# Fitting a helical minibinder to a bacterial transcriptional regulator

The surface covered by this minibinder ran along a helix of its target, a bacterial transcriptional regulator, then across a loop and onto neighbouring strands and helices. It offered exposed hydrophobic side chains interspersed with charges of both signs. The 87-residue binder met it mainly with its first two helices.

Target sequence: MKAIIEVKRRGSVFNPARKQIAEAGRGRTPDYRLSFESARTLFAELTPARLDLLNTLRGLGPSSVYALAKAAGRNYSNVHTDIARLTELGLVDRNEDDTVEVKFNAVEIRMALEQAA

Starting binder: SEEERKRRDLEELLDILEQFFELLERAVEKGDAEIFGEVVRDVNGILYNMEMRVPEVAPEVARYFRREIRRVKRRLREVKREFARRQ

This is the structural model for those sequences.
């Protein structure tokens, strides 16, 4: 399963969301899609540090935020903030035992360019 | 108008959220952890999209949608507790 991060024009969220509703109703689990309206907004949320953190967490499997911060060699408070935001973006799963994990095996960033005049 | 379109987009996102909650409820009934986890992720993504759009609308409209976002987040927490309880 992949996370597909897209920079698309306004309104791009609706069609993927409707497809995910249909696929889940059929018992299917397609790739996760998250859309941003600009590259600026995308990289303001998905900083290099946060992307590195996703990769570290993927390698650990389900972990406490404290254990993740130690594995990443980073400040606990900053990792806690990054994980909270990544969870809100749908890129980190928080389990009922309060561990966090990344279930994606890849993150793809895609940006559609304007058509030539 | 552009302001009217921004409001309609937020309303459509709420309608999409309601459809996702129907799927969450079915996943709870079936004990389907894989579908439940996926749909929770999708709900979080839609909420994020709503939060980014809220500052773009008039103050009264923004207040309405902020209240709706809080209500959805509470509903999500409740559904997650119910799913966990049935495990």
């Amino acid at each position: 399963m992949k996370a597909i991060i897209e920079v698309k024009r306004r309104g791009s969220v609706f069609n993927p969301a409707r497809k995910q509703i249909a696929e889940a109703g059929r018992g299917r689990t397609p790739d996760y899609r998250l859309s941003f309206e600009s590259a600026r907004t995308l990289f303001a949320e998905l900083t290099p540090a946060r992307l590195d953190l996703l990769n570290t967490l993927r390698g650990l499997g389900p972990s406490s935020v404290y254990a993740l911060a130690k594995a990443a060699g980073r400040n606990y408070s900053n990792v806690h903030t990054d994980i909270a935001r990544l969870t809100e973006l749908g890129l980190v799963d928080r389990n009922e035992d309060d561990t966090v994990e990344v279930k994606f095996n890849a993150v793809e960033i895609r940006m559609a360019l304007e058509q030539a005049a | 108008s552009e302001e009217e379109r921004k409001r309609r987009d937020l309303e459509e996102l709420l309608d999409i959220l309601e459809q996702f909650f129907e799927l969450l409820e079915r996943a709870v009934e079936k004990g389907d952890a894989e579908i439940f986890g996926e749909v929770v992720r999708d709900v979080n993504g839609i909420l994020y999209n709503m939060e980014m759009r809220v500052p773009e609308v008039a103050p009264e409209v923004a207040r309405y949608f902020r209240r709706e976002i809080r209500r959805v987040k509470r509903r999500l927490r409740e559904v997650k507790r119910e799913f966990a309880r049935r495990q």

All structures and binding changes described here were computed predictions, not measurements.

## Round 1: p.Glu12Lys

Against the target, the p.Glu12Lys form was predicted to perform far worse than the starting design. In the binder's first helix, Glu12 had rested against target Phe14 and formed a salt bridge with target Arg18. The lysine variant could not be placed reliably, so repulsion from that arginine was only a plausible explanation.

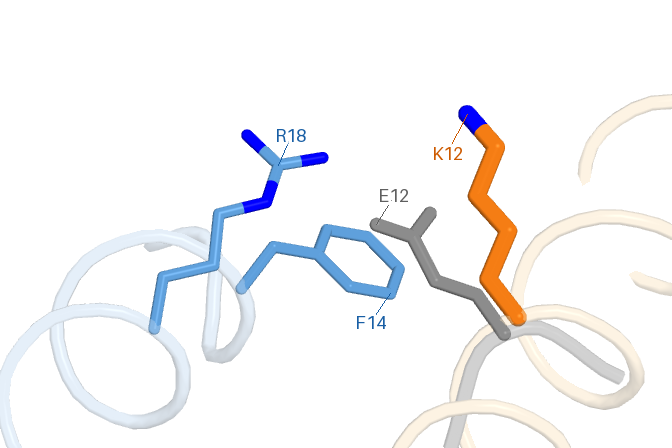
Binder p.Glu12Lys beside target Phe14 and Arg18, with the old side chain in gray, the new one in orange and target residues in blue. In every panel, a dashed line is a polar contact in that particular model; the discussion ignores those that don't recur across predictions.

## Round 2: p.Arg53Lys

The modelled interaction of the p.Arg53Lys variant lost a great deal of strength against the running best, still the starting design. Arg53, in the binder's second helix, had sat near the similarly charged target Arg10. Lysine kept that charge, yet no dependable binding arrangement emerged. The contacts did not explain the loss.

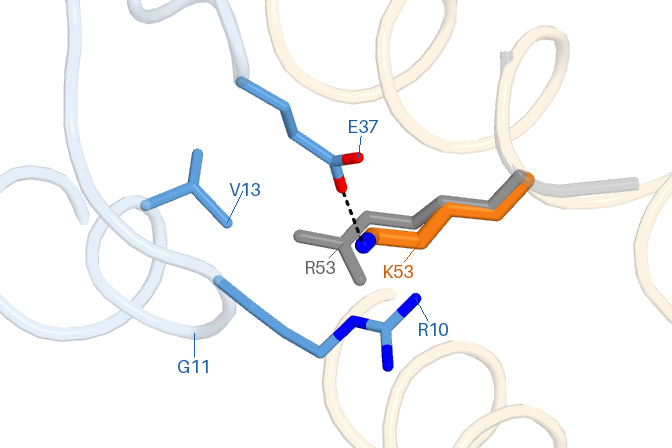
Binder p.Arg53Lys with target Arg10, Gly11, Val13 and Glu37.

## Round 3: p.Glu12Ile

The p.Glu12Ile mutant looked like a large step backward in the prediction. Isoleucine might have suited target Phe14, but it could not replace glutamate's salt bridge to target Arg18, and the binder's placement again became uncertain. With both a neutral and a positive replacement faring badly, the negative charge itself appeared important.

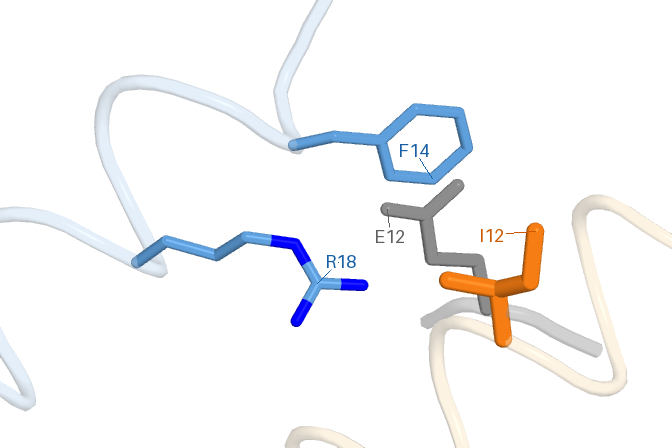
Binder p.Glu12Ile with target Phe14 and Arg18.

## Round 4: p.Asp42Asn

The p.Asp42Asn form was predicted to outperform the running best, and took its place. In the binder's second helix, Asp42 had touched target Gln20. Asparagine kept that contact and added target Tyr32, while binder Glu34 gained a hydrogen bond to target Thr29. A neutral amide is easier to shield from water than a carboxylate, which probably suited these uncharged neighbours.

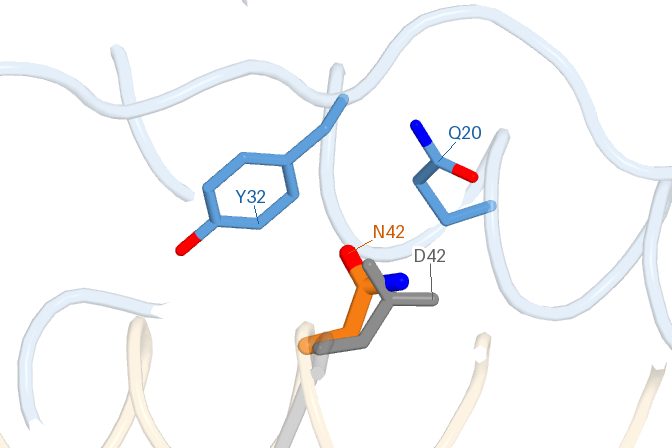
Binder p.Asp42Asn with target Gln20 and Tyr32.

## Round 5: p.Gln19Asp

The interaction made by the p.Gln19Asp variant lost predicted strength against the running best. Gln19, in the binder's first helix, had lain against target Ile21. Aspartate retained that contact and even added a salt bridge to target Arg18. Placing a charge beside a hydrophobic residue, or aspartate's poor fit in helices, may have cost more than the bridge returned.

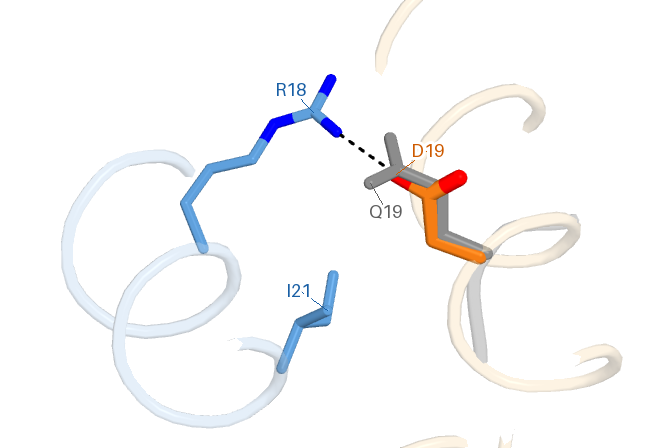
Binder p.Gln19Asp with target Arg18 and Ile21.

## Round 6: p.Tyr48Phe

As modelled, the p.Tyr48Phe mutant looked like a step backward. Tyr48, in the binder's second helix, had nestled among target Phe36, Glu45, Arg85 and Leu89, hydrogen bonding to Glu45. Phenylalanine kept those neighbours and added target Leu34, but lacked the hydroxyl for the bond. That polar link seemed worth more than the extra packing.

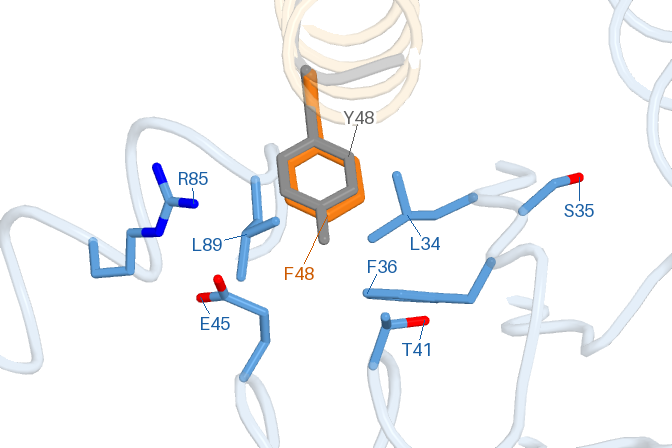
Binder p.Tyr48Phe with target Leu34, Phe36, Glu45, Arg85 and Leu89.

## Round 7: p.Glu38Met

Against the target, the p.Glu38Met form performed better in the prediction and became the running best. Glu38, in the binder's second helix, had contacted target Thr29, and methionine reached target Ala24 as well. Binder Ile35 also gained both of those contacts and binder Arg41 met target Met1, although binder Glu34 let go of Thr29. Either the added hydrophobic contact or the removal of a charge could have helped.

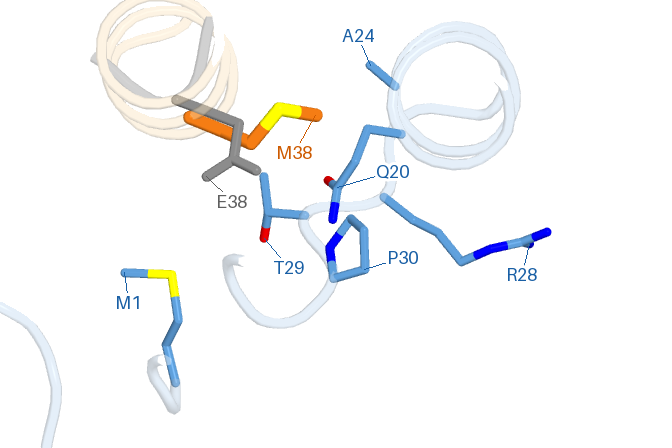
Binder p.Glu38Met with target Met1, Ala24 and Thr29.

## Round 8: p.Arg41Glu

The computed interaction of the p.Arg41Glu variant was far weaker than that of the running best. From the binder's second helix, Arg41 had touched target Met1, Tyr32, Gly90 and Phe104, with a backbone hydrogen bond to Tyr32 and a salt bridge to target Asp93. Glutamate kept only the packing against Tyr32 and Gly90 and put a negative charge near Asp93, probably turning attraction into repulsion.

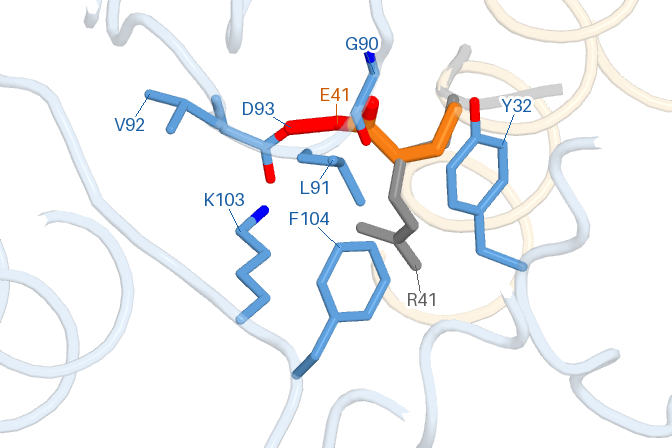
Binder p.Arg41Glu with target Tyr32, Gly90, Asp93 and Phe104.

## Round 9: p.Tyr48Lys

Honestly, the p.Tyr48Lys mutant looked like a major setback for predicted binding. Lysine formed a salt bridge with target Glu45, but gave up tyrosine's contact with target Phe36 and sat near the positive target Arg85. Farther away, binder Glu12 lost its bridge to target Arg18. Taken with the phenylalanine result, this suggested that the site favoured a ring and a hydroxyl together.

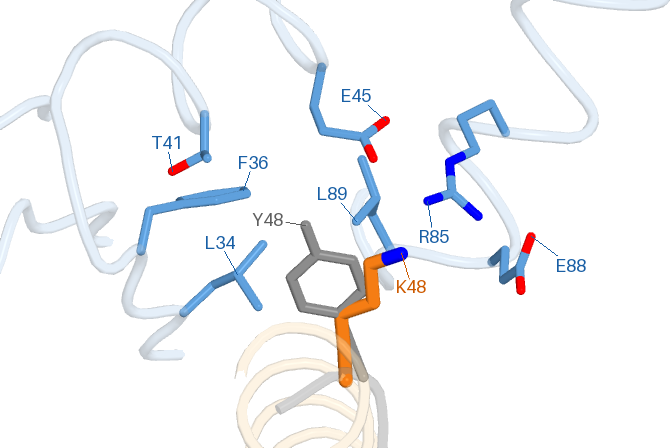
Binder p.Tyr48Lys with target Phe36, Glu45, Arg85 and Leu89.

## Round 10: p.Ile16Val

The p.Ile16Val form was predicted to perform on a par with the running best and was not kept. In the binder's first helix, Ile16 had leaned on target Phe14, Ala17 and Arg18, whereas the shorter valine only grazed Ala17. A new hydrogen bond from binder Asn42 to target Gln20 may have offset the lost packing.

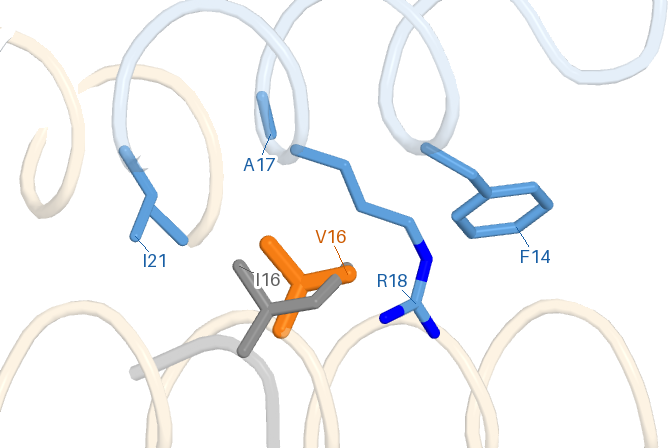
Binder p.Ile16Val with target Phe14, Ala17, Arg18 and Ile21.

## Round 11: p.Lys80Tyr

The interaction made by the p.Lys80Tyr variant kept roughly the predicted strength of the running best, which stayed unchanged. Lys80, in the binder's third helix, had only brushed target Arg94 and Glu96. Tyrosine hydrogen bonded to the Arg94 backbone, while binder Ile35 lost contact with target Thr29. A bond at the rim, where water competes, may have been worth little.

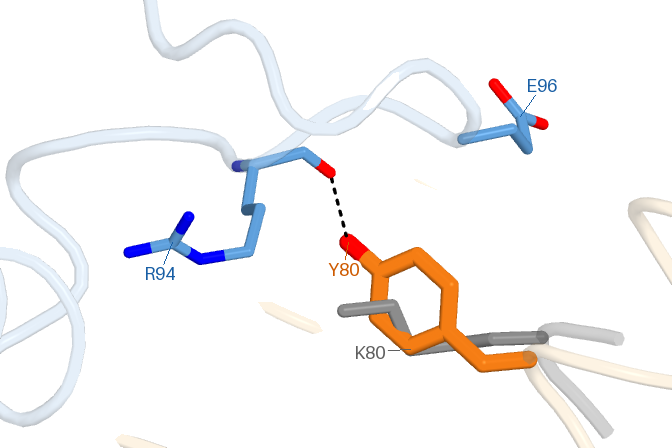
Binder p.Lys80Tyr with target Arg94 and Glu96.

## Round 12: p.Arg41Lys

The p.Arg41Lys mutant looked like a step down in modelled binding. Lysine preserved the salt bridge to target Asp93, still touched target Tyr32 and Phe104, and bonded to the backbone of target Gly90. However, it lost the contact with target Met1 and the backbone hydrogen bond to Tyr32. Charge alone apparently could not substitute for arginine's reach and broad, flat tip.

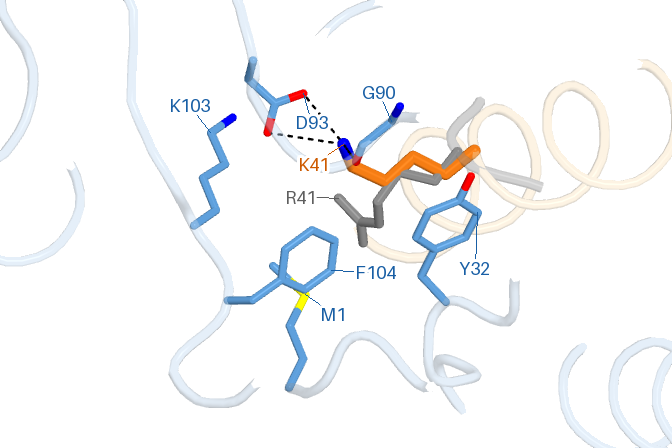
Binder p.Arg41Lys with target Met1, Tyr32, Gly90, Asp93 and Phe104.

## Round 13: p.Met38Ala

Against the target, the p.Met38Ala form was predicted to do better than the running best and was carried forward. Alanine kept methionine's contact with target Thr29 but no longer reached target Ala24, and binder Ile35 shifted from Thr29 to target Arg28. Methionine's earlier advantage therefore probably owed more to removing glutamate than to adding bulk. A small, neutral side chain may have let the target loop settle more comfortably.

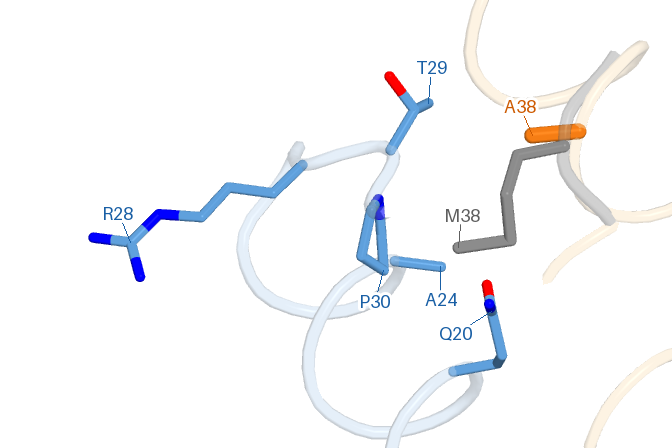
Binder p.Met38Ala with target Ala24, Arg28 and Thr29.

## Round 14: p.Arg5Gln + p.Asn49His

The interaction made by the p.Arg5Gln + p.Asn49His variant gained predicted strength, and both substitutions entered the running best. In the binder's first helix, Arg5 had been near the positive target Arg10, while glutamine made no lasting target contact. In the second helix, His49 touched target Val13 as asparagine had, and binder Asn44 gained a hydrogen bond to the backbone of target Thr87. Reduced repulsion and a better fit were both plausible, but neither substitution was tested alone.

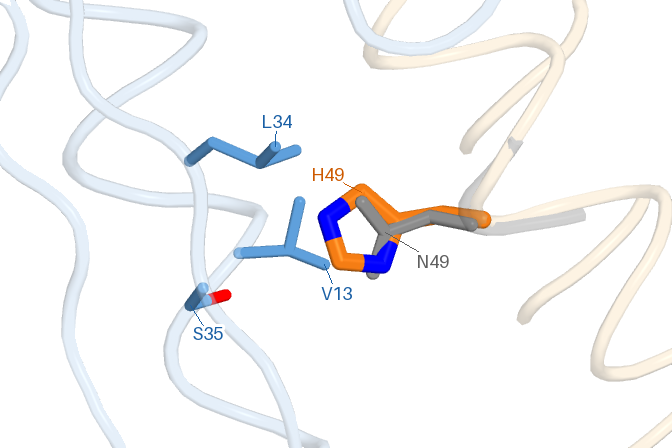
Binder p.Asn49His with target Val13, Leu34 and Ser35.

## Round 15: p.Arg41Glu

Tried on the updated running best, p.Arg41Glu looked like a large step backward in the prediction. Glutamate again replaced the salt bridge to target Asp93 with a pairing of like charges and lost target Met1 and Phe104. Binder Asn44 also lost its bond to target Thr87. The intervening gains evidently had not made the arginine dispensable.

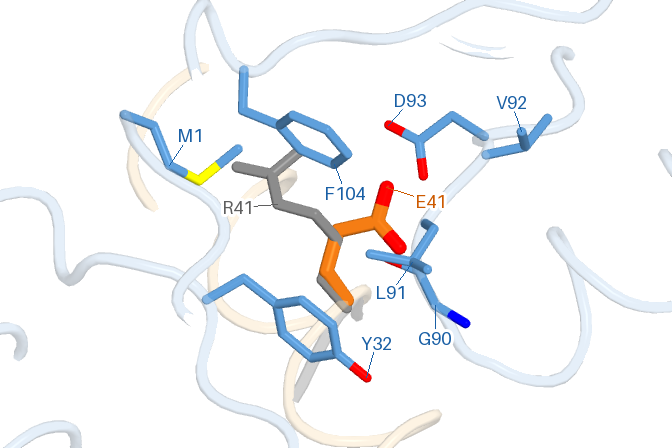
Binder p.Arg41Glu with target Met1, Tyr32, Asp93 and Phe104.

## Round 16: p.Arg41Tyr

The p.Arg41Tyr form was computed to perform worse than the running best. Tyrosine retained arginine's packing partners, added target Leu91 and Lys103, and hydrogen bonded to the Lys103 backbone. It gave up the salt bridge to target Asp93 and the backbone bond to target Tyr32, and the wider contact apparently did not repay those losses.

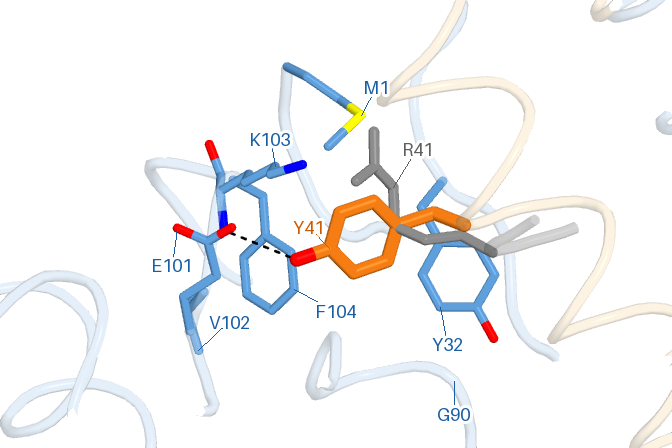
Binder p.Arg41Tyr with target Met1, Tyr32, Gly90, Lys103 and Phe104.

## Round 17: p.Leu13Pro

The modelled interaction of the p.Leu13Pro variant weakened sharply against the running best. Like leucine, proline touched target Phe14, but along the binder's first helix Asp9, Ile16 and Phe20 lost contact with target Phe14, Ala17 and Gln20, respectively. Proline cannot donate the backbone hydrogen bond that a helix relies on, so it probably distorted this stretch.

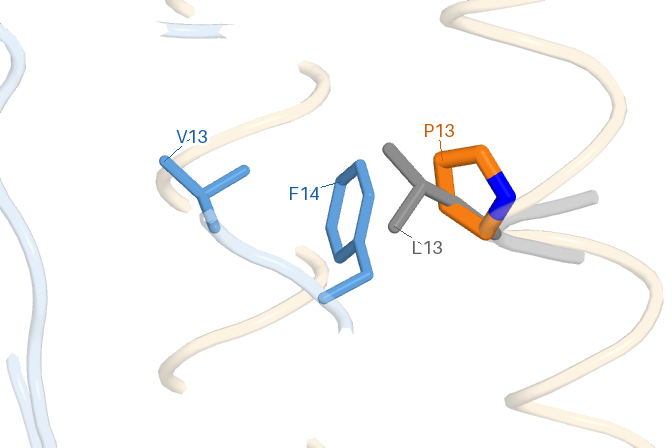
Binder p.Leu13Pro with target Val13 and Phe14.

## Round 18: p.Arg53Gln

Honestly, the p.Arg53Gln mutant looked like a big loss for predicted binding. In the running best, binder Arg53 lay against target Arg10 and hydrogen bonded to its backbone despite their shared charge. Glutamine bonded to target Lys8 instead. Since lysine had also fared badly here, arginine's shape and hydrogen bonding seemed to matter more than charge alone.

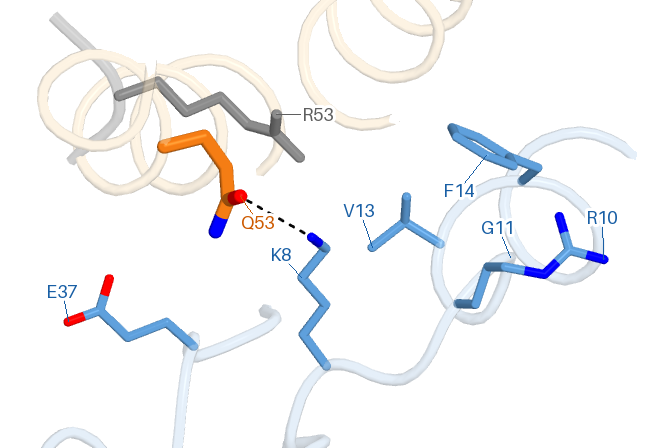
Binder p.Arg53Gln with target Lys8, Arg10 and Glu37.

## The overall best design

The design from round 14 finished as the overall best, with predicted binding far better than at the start. It carried p.Arg5Gln + p.Glu38Ala + p.Asp42Asn + p.Asn49His, having reached alanine by way of methionine.

Final binder: SEEEQKRRDLEELLDILEQFFELLERAVEKGDAEIFGAVVRNVNGILYHMEMRVPEVAPEVARYFRREIRRVKRRLREVKREFARRQ

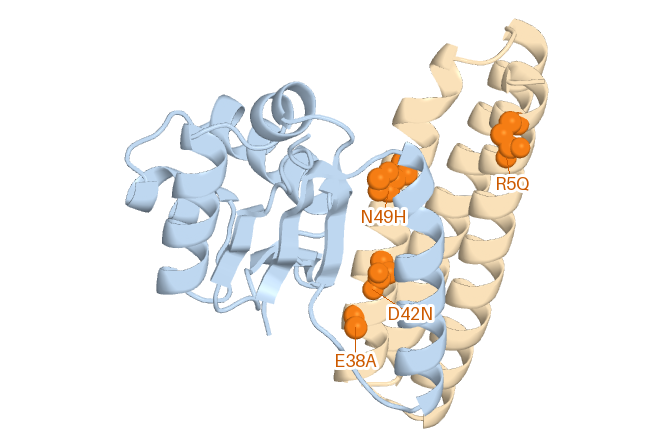
The whole final complex, with the target in pale blue, the binder in pale orange and side chains that differ from the start as orange spheres.

## What this target wants from a binder

The predictions favoured keeping four binder residues, each of which beat every replacement tried. Glu12 supplied a negative charge for target Arg18. Arg41 combined a salt bridge to target Asp93 with packing around target Tyr32 and Phe104. Tyr48 offered a ring to target Phe36 and Leu89 and a hydroxyl to target Glu45. Arg53 reached the backbone of target Arg10.

Around these, the predictions favoured an unbroken first helix, with hydrophobic binder Leu13, Ile16, Phe20 and Leu23 facing the target stretch from Phe14 to Ala24. Neutral side chains did better than acidic ones at binder positions 38 and 42, where alanine and asparagine were the best tried. Binder Gln5 and His49 were favoured as a pair, while valine at 16 and tyrosine at 80 made little difference.

The changes to avoid in the binder, according to the predictions, were charge reversals at 12 and 41, proline at 13 and aspartate at 19. Even conservative swaps at 41, 48 and 53 reduced predicted binding, and an extra contact or salt bridge was no guarantee of a gain.